A tryptophan, carried on a helix with a lysine one turn away, is the landmark of this site on the RNase H type-1 domain-containing protein from Digitaria exilis. The binder is a minibinder of 66 residues in three helices. Nothing here has been measured: every structure and outcome is a computer prediction.

Target sequence: MGRFHLCILWPFSGQLMPALSSWRQSKGQSPELRKRIHTWRPPPEGMVKLNCDGGFCAENMTGSTGAVLRSSEGSFLGAVMRGIPSMSSALVAESEACRDGLRLTLMRGGPEHVILESDSLQLVSLWKDRCKQRSEIATILDEMQEMVTALPSVTFVHATVV

Starting binder: MPPPTPEDLENLDRVFNALVALDPDDRRDLYRVLADTTERAAREQGENVPAREAYAAFQRGARLMQ

Backbone model:
């Protein structure tokens, strides 16, 4: 598992579009593409949605984080991914992914109203109870709280599994 | 590393929307094509981005946008 950053992709974005076009032509496909069957639900107008995912491999105790930020219209606003060579649990990976996503949102610099989604019910529950008890991820939750305070609003919700 | 331009973000938006619109077999095929393109483009600019790492980045980005 190596370090993964979407920053390795955007310097070459201008060459990716011709590659996509050539691939479509080689497949004989119409420019009109089939919509994906059932996926992402956009946030209310004027808000942004931040989807986060943490990965954990117990065999070698490694992890990864990923986060994607999109507008209410579905436009891609940014993403971050990171490989972590020493990871202790899936819960830590999920919490670090959410922290990375909040950091990405803050780096944009706009006054964002954010819906933060995680597929970890445990993480969302620990976030809600963070003032009442200290968990193994308490330091990460403290950092997330500081970032949340710097944004106009953040609503942290459990995402429905697709 | 400089931040992405608005054009970079628009290009990536188009690429990821195309990926998530495909069925799994076509998506895997496109991951390979884009990853190979990234590796070659990087090499031409004096950078080292192995295709396997670019593939993983496309794959994770597409999964997160679903």
């Amino acid at each position: 598992m190596g370090r993964f950053h979407l920053c390795i992709l955007w310097p070459f974005s201008g060459q990716l579009m011709p590659a996509l076009s050539s691939w479509r032509q080689s497949k004989g496909q119409s420019p009109e593409l089939r919509k994906r069957i059932h996926t992402w639900r956009p946030p209310p107008e004027g808000m942004v949605k931040l989807n986060c995912d943490g990965g954990f491999c117990a065999e070698n105790m490694t992890g990864s984080t990923g986060a994607v930020l999109r507008s209410s219209e579905g436009s891609f606003l940014g993403a971050v991914m990171r490989g972590i060579p020493s990871m202790s649990s899936a819960l830590v990976a999920e919490s670090e992914a959410c922290r990375d996503g909040l950091r990405l949102t803050l780096m944009r610099g706009g006054p964002e109203h954010v819906i933060l989604e995680s597929d970890s019910l445990q993480l969302v529950s620990l976030w809600k109870d963070r003032c009442k008890q200290r968990s193994e991820i308490a330091t990460i939750l403290d950092e997330m709280q500081e970032m949340v305070t710097a944004l106009p609003s953040v609503t942290f919700v459990h995402a429905t599994v697709v | 590393m400089p931040p992405p331009t608005p054009e970079d973000l628009e290009n990536l938006d188009r690429v990821f929307n195309a990926l998530v619109a495909l069925d799994p077999d076509d998506r895997r095929d496109l991951y390979r094509v884009l990853a190979d393109t990234t590796e070659r483009a990087a090499r031409e600019q004096g950078e080292n981005v192995p295709a396997r790492e670019a593939y993983a980045a496309f794959q994770r980005g597409a999964r997160l946008m679903q």

Each candidate carries mutations in the binder and is compared with the parent, the best design so far.

## Candidate 1: position 8

With aspartate 8 to serine, the binder is predicted to be about as good a hit as the parent. Asp8, in the first helix, lies against target Trp10 and hydrogen-bonds to target Ser13, whereas the shorter serine only grazes them. Those contacts seem to add little, and the parent stays.

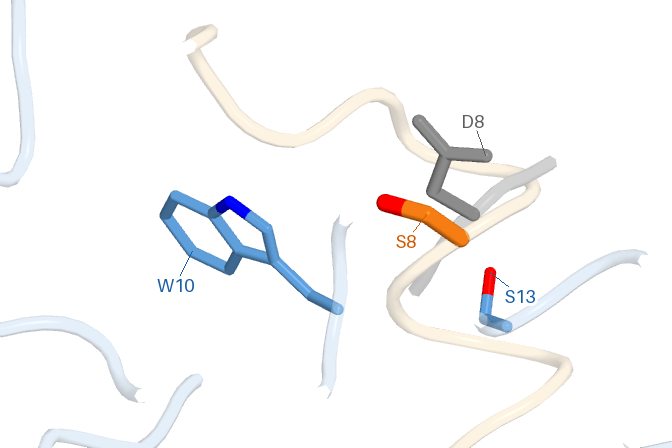
Aspartate 8 to serine beside target Trp10 and Ser13, with the old side chain gray, the new one orange and target residues blue. These views use one predicted model apiece and draw its polar contacts as dashes; a bond that most other predictions lack is treated as absent in the text.

## Candidate 2: positions 1 and 57

Methionine 1 to proline and alanine 57 to threonine together improve predicted affinity. The binder's first residue trades target Pro11 for target Cys7. In the third helix, Ala57 touches target Leu9, while the branched threonine also reaches target Ile8 and Met81. Fuller packing on these nonpolar side chains may help, but neither mutation is tested alone. Both pass into the new parent.

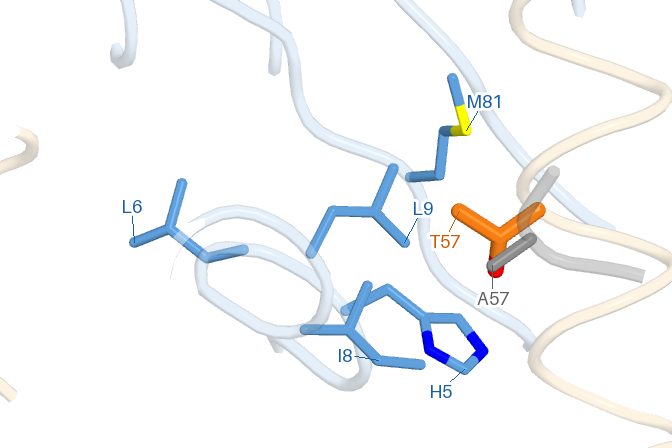
Alanine 57 to threonine, with target Ile8, Leu9 and Met81.

## Candidate 3: position 9

If the binder acquires leucine 9 to glycine, the complex is expected to be far less stable. Leu9, in the first helix, rests on target Phe76 and Leu77, and without it the binder cannot be placed reliably. Glycine removes that hydrophobic contact and may also loosen the helix. Leu9 stays.

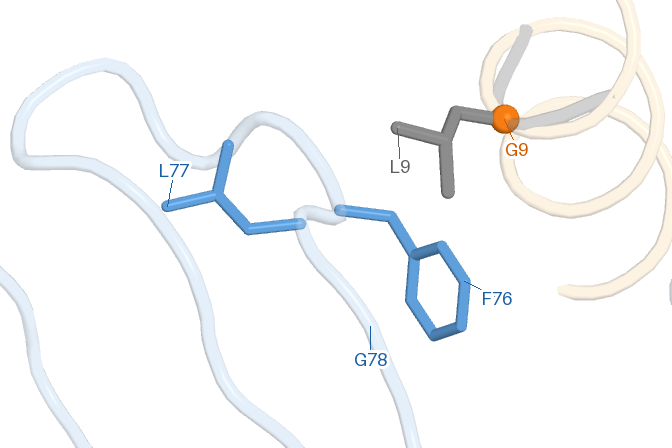
Leucine 9 to glycine, overlaid on the parent's pose, with target Phe76, Leu77 and Gly78.

## Candidate 4: positions 30 and 44

Under leucine 30 to tyrosine and glutamate 44 to isoleucine, predicted affinity goes down. Both sit in the second helix, where Leu30 nestles against target Leu20 and Trp23, the landmark tryptophan, and Glu44 has no lasting target contact. The variant's position is uncertain. Tyrosine may be too bulky here, though Ile44 could share the blame, and both are dropped.

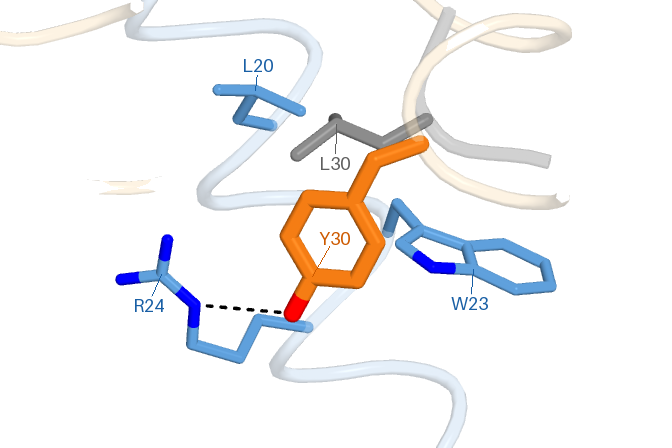
Leucine 30 to tyrosine, with target Leu20, Trp23 and Arg24.

## Candidate 5: position 47

Versus the parent, the glutamate 47 to arginine variant is predicted to bind equally well. This loop residue goes from no consistent contact to leaning on target Phe12. Arginine often pairs well with aromatic rings, but an extra contact need not bring a gain. The parent stays.

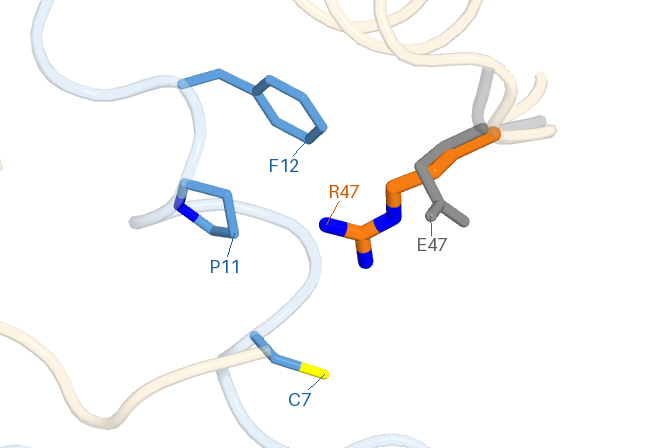
Glutamate 47 to arginine, with target Cys7, Pro11 and Phe12.

## Candidate 6: position 37

Threonine 37 to alanine makes no change to predicted engagement of the target. From the second helix, Thr37 meets target Gln15, Leu16 and Ala19, while alanine merely brushes Ala19. Elsewhere, binder Glu47 replaces Thr38 against target Phe12, and binder Leu12 leaves target Phe76. Alanine's liking for helices may offset the lost packing. The mutation is not kept.

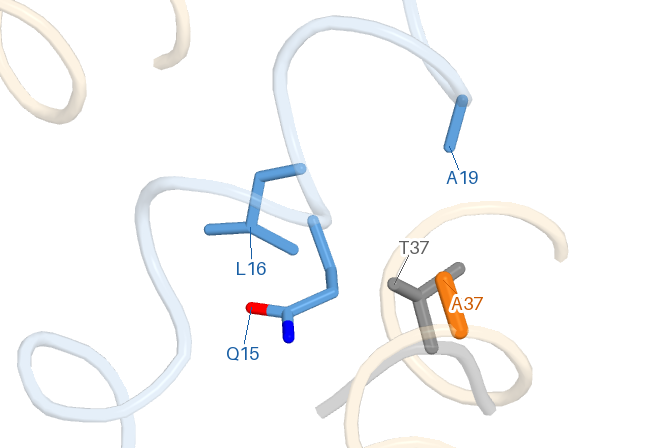
Threonine 37 to alanine, with target Gln15, Leu16 and Ala19.

## Candidate 7: position 29

The binder with aspartate 29 to proline is a comparable hit to the parent in the prediction. Asp29, early in the second helix, hydrogen-bonds to target Trp23 and forms a salt bridge with target Lys27. Proline keeps only a faint touch on Trp23. Binder Asp26 and Val33 also lose their contacts in this patch, while binder Gln66 gains a hydrogen bond to the backbone of target Val162. Exposed polar pairs compete with water, which may explain the tolerance. The parent stays.

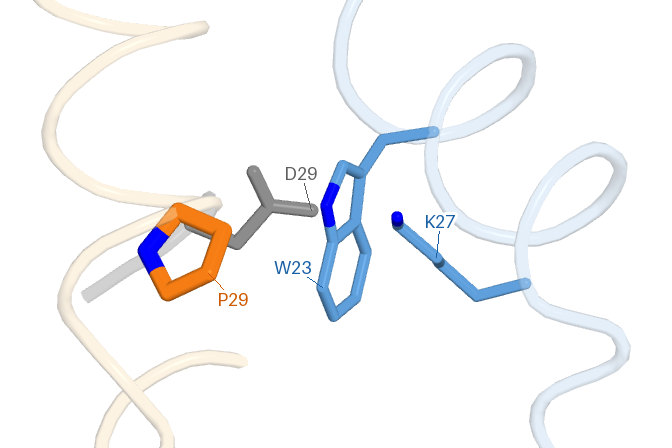
Aspartate 29 to proline, with target Trp23 and Lys27.

## Candidate 8: positions 17 and 53

Asparagine 17 to serine with glutamate 53 to lysine compromises predicted affinity. Asn17, in the first helix, has no regular target contact, while Glu53, in the third, lies on target Phe4. No dependable binding position emerges for the variant. Reversing the charge near target Arg3 could be unfavorable, but the mutations cannot be judged separately. Neither is kept.

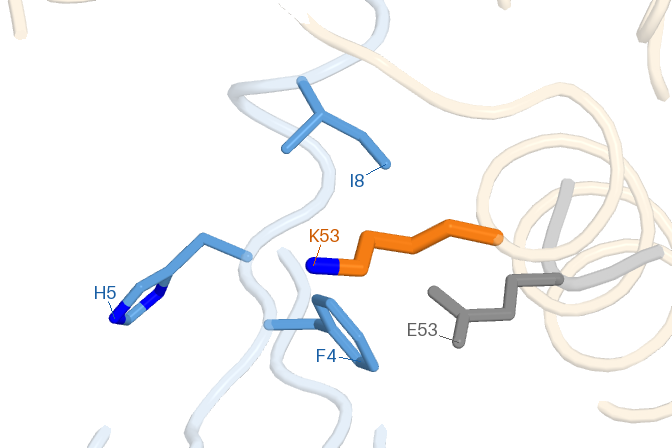
Glutamate 53 to lysine, with target Phe4, His5 and Ile8.

## Candidate 9: positions 58 and 60

Given phenylalanine 58 to tyrosine and arginine 60 to aspartate, the modelled complex is far less stable. In the third helix, Phe58 contacts target Leu9 and Leu16. Arg60 forms a salt bridge with target Asp53, hydrogen-bonds to its backbone and to target Ser64, and lies along target Met81. The variant has no trustworthy pose. Aspartate may repel target Asp53, and tyrosine may push a hydroxyl among the leucines. Either could be costly, and both are discarded.

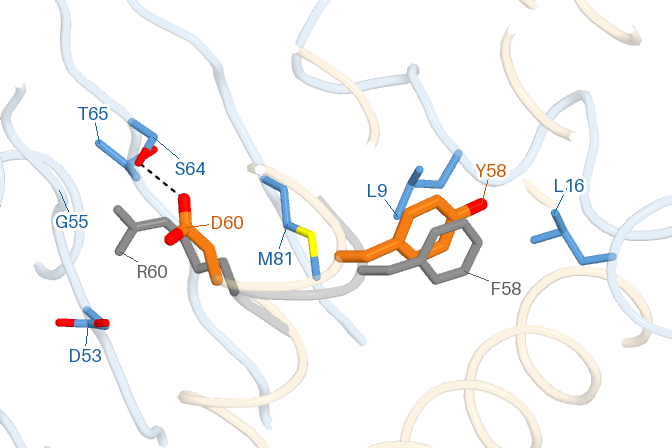
Arginine 60 to aspartate and phenylalanine 58 to tyrosine, with target Leu9, Leu16, Asp53, Ser64 and Met81.

## Candidate 10: position 60

Under arginine 60 to methionine, computed affinity goes up. Methionine gives up the salt bridge and hydrogen bonds, keeps target Met81 and adds target Gly66. Smaller contacts shift too: binder Leu12 moves from target Phe76 to Leu6, Thr38 leaves target Phe12, and Thr57 leaves target Ile8. A flexible, neutral side chain probably suits this strand surface because it packs without the cost of stripping water from a charge. Lost polar bonds alone are therefore unlikely to explain the previous result. This becomes the parent.

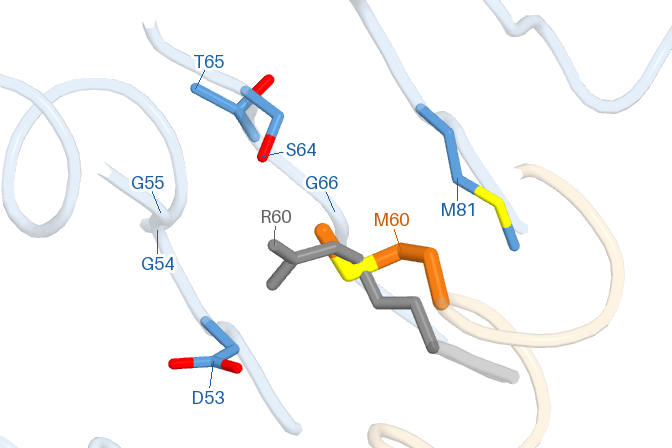
Arginine 60 to methionine, with target Asp53, Ser64, Gly66 and Met81.

## Candidate 11: position 15

Against the parent, the valine 15 to lysine variant is predicted to be a much weaker binder. Val15, in the first helix, only skims target Leu16, Met17 and Leu20, yet with lysine the binder's placement becomes unreliable. A long, charged side chain probably fits badly in such greasy surroundings, so even a light contact can mark a demanding position. Val15 stays.

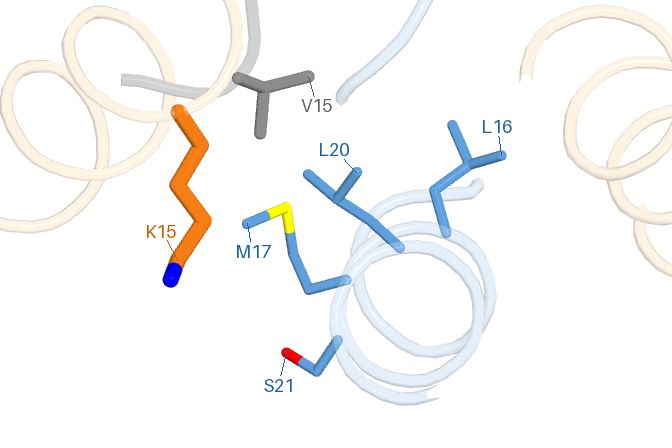
Valine 15 to lysine, with target Leu16, Met17 and Leu20.

## Candidate 12: position 20

Valine 20 to isoleucine leaves predicted engagement unchanged. This first-helix residue swaps a glancing contact with target His38 for one with target Arg36, and binder Leu12 slips off target Leu6. At what looks like the interface rim, the added carbon finds little to bury. The parent stays.

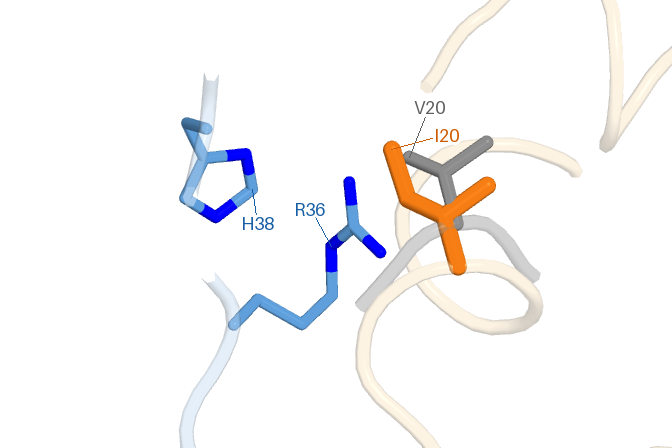
Valine 20 to isoleucine, with target Arg36 and His38.

## Candidate 13: position 64

With leucine 64 to alanine, the binder is expected to be a weaker hit. Leu64, in the third helix, covers target Cys52, Asp53, Gly66, Ala67 and Val68, and its backbone hydrogen-bonds to target Arg70. Alanine retains only Val68. Contacts around the binder's first helix rearrange, but apparently cannot make up for uncovering the strands. Leu64 stays.

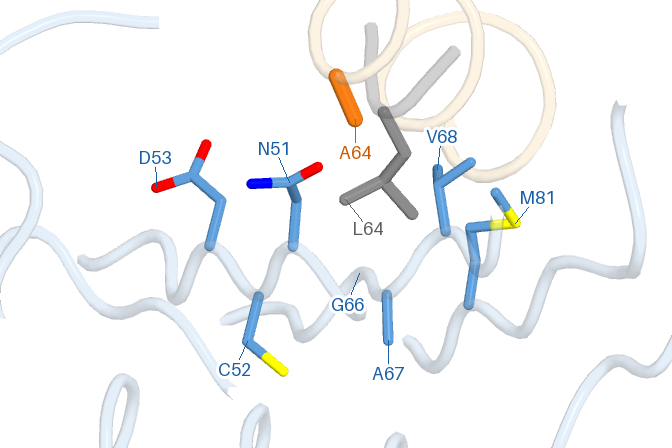
Leucine 64 to alanine, with target Cys52, Asp53, Gly66, Ala67 and Val68.

## Candidate 14: position 13

Aspartate 13 to glycine improves modelled affinity. Asp13, in the first helix, presses on target Phe76, which glycine scarcely reaches, and binder Asn11 loses its hydrogen bond to target Ser13. These losses do not explain the gain, though removing a negative charge from beside an aromatic ring might. Gly13 joins the parent.

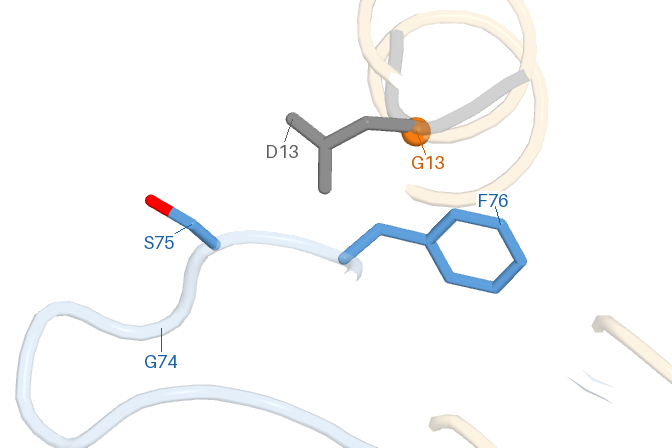
Aspartate 13 to glycine, with target Gly74, Ser75 and Phe76.

## Candidate 15: position 63

If the binder takes arginine 63 to isoleucine, the complex is predicted to be less stable. Arg63, in the third helix, forms a salt bridge with target Asp53, while isoleucine makes no persistent contact. Binder Leu12 also loses target Leu6, and Thr57 loses target Met81. Unlike Met60, the new side chain offers no packing in exchange for the bridge, which may explain the difference. Arg63 stays.

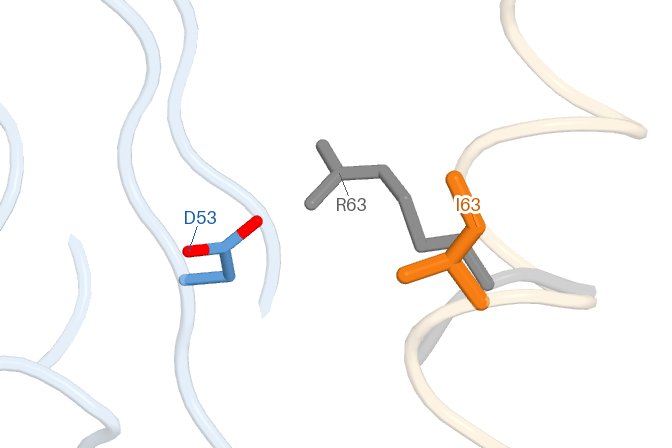
Arginine 63 to isoleucine, with target Asp53.

## Candidate 16: positions 14 and 58

Under arginine 14 to glutamate and phenylalanine 58 to leucine, predicted affinity rises. In the first helix, Glu14 rests on target Met17 as arginine did. Leu58 keeps target Leu9 but releases Leu16. Elsewhere, binder Leu34 reaches target Ala19, Thr57 regains target Ile8, and Glu53 forms a salt bridge with target Arg3. The smaller leucine may let the helices settle, and glutamate may suit nearby target Arg24, but neither can be credited alone. Both are kept.

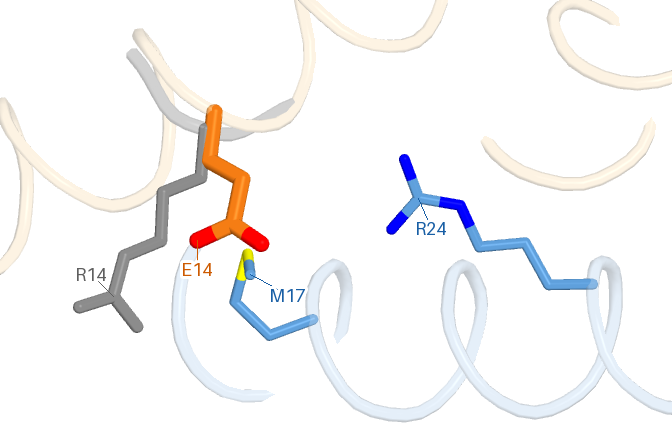
Arginine 14 to glutamate, with target Met17 and Arg24.

## What the target wants

The last candidate is the best overall, with a confidently modelled interface and far better predicted binding than the start. It carries Pro1, Thr57, Met60, Gly13, Glu14 and Leu58.

Final binder: PPPPTPEDLENLGEVFNALVALDPDDRRDLYRVLADTTERAAREQGENVPAREAYATLQMGARLMQ

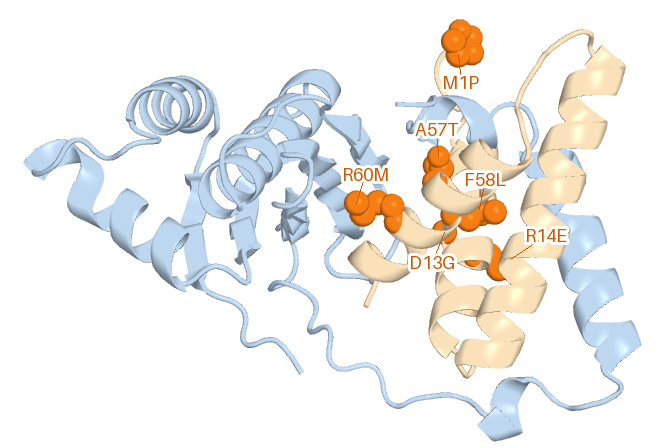
The final complex, with the target pale blue, the binder pale orange and side chains that differ from the start as orange spheres.

The predictions favor a mostly hydrophobic interface. Binder Leu9 covers target Phe76, Val15 faces the nonpolar side of a target helix, and Met60 and Leu64 lie on the strands around target Gly66 and Met81. Paired mutations give weaker support for leucine at binder position 30, against target Leu20 and Trp23, and for Thr57 and Leu58 against target Leu9.

Charge is favored selectively: binder Arg63 pairs with target Asp53 and, less certainly, binder Glu53 with target Arg3. Binder position 13 does better with glycine than aspartate, while positions 8, 20, 29, 37 and 47 tolerate the changes tried.

The predictions argue against shrinking binder Leu9 or Leu64, putting lysine at 15, or replacing Arg63 with isoleucine. With less certainty, they also disfavor tyrosine at 30 or 58, lysine at 53 and aspartate at 60.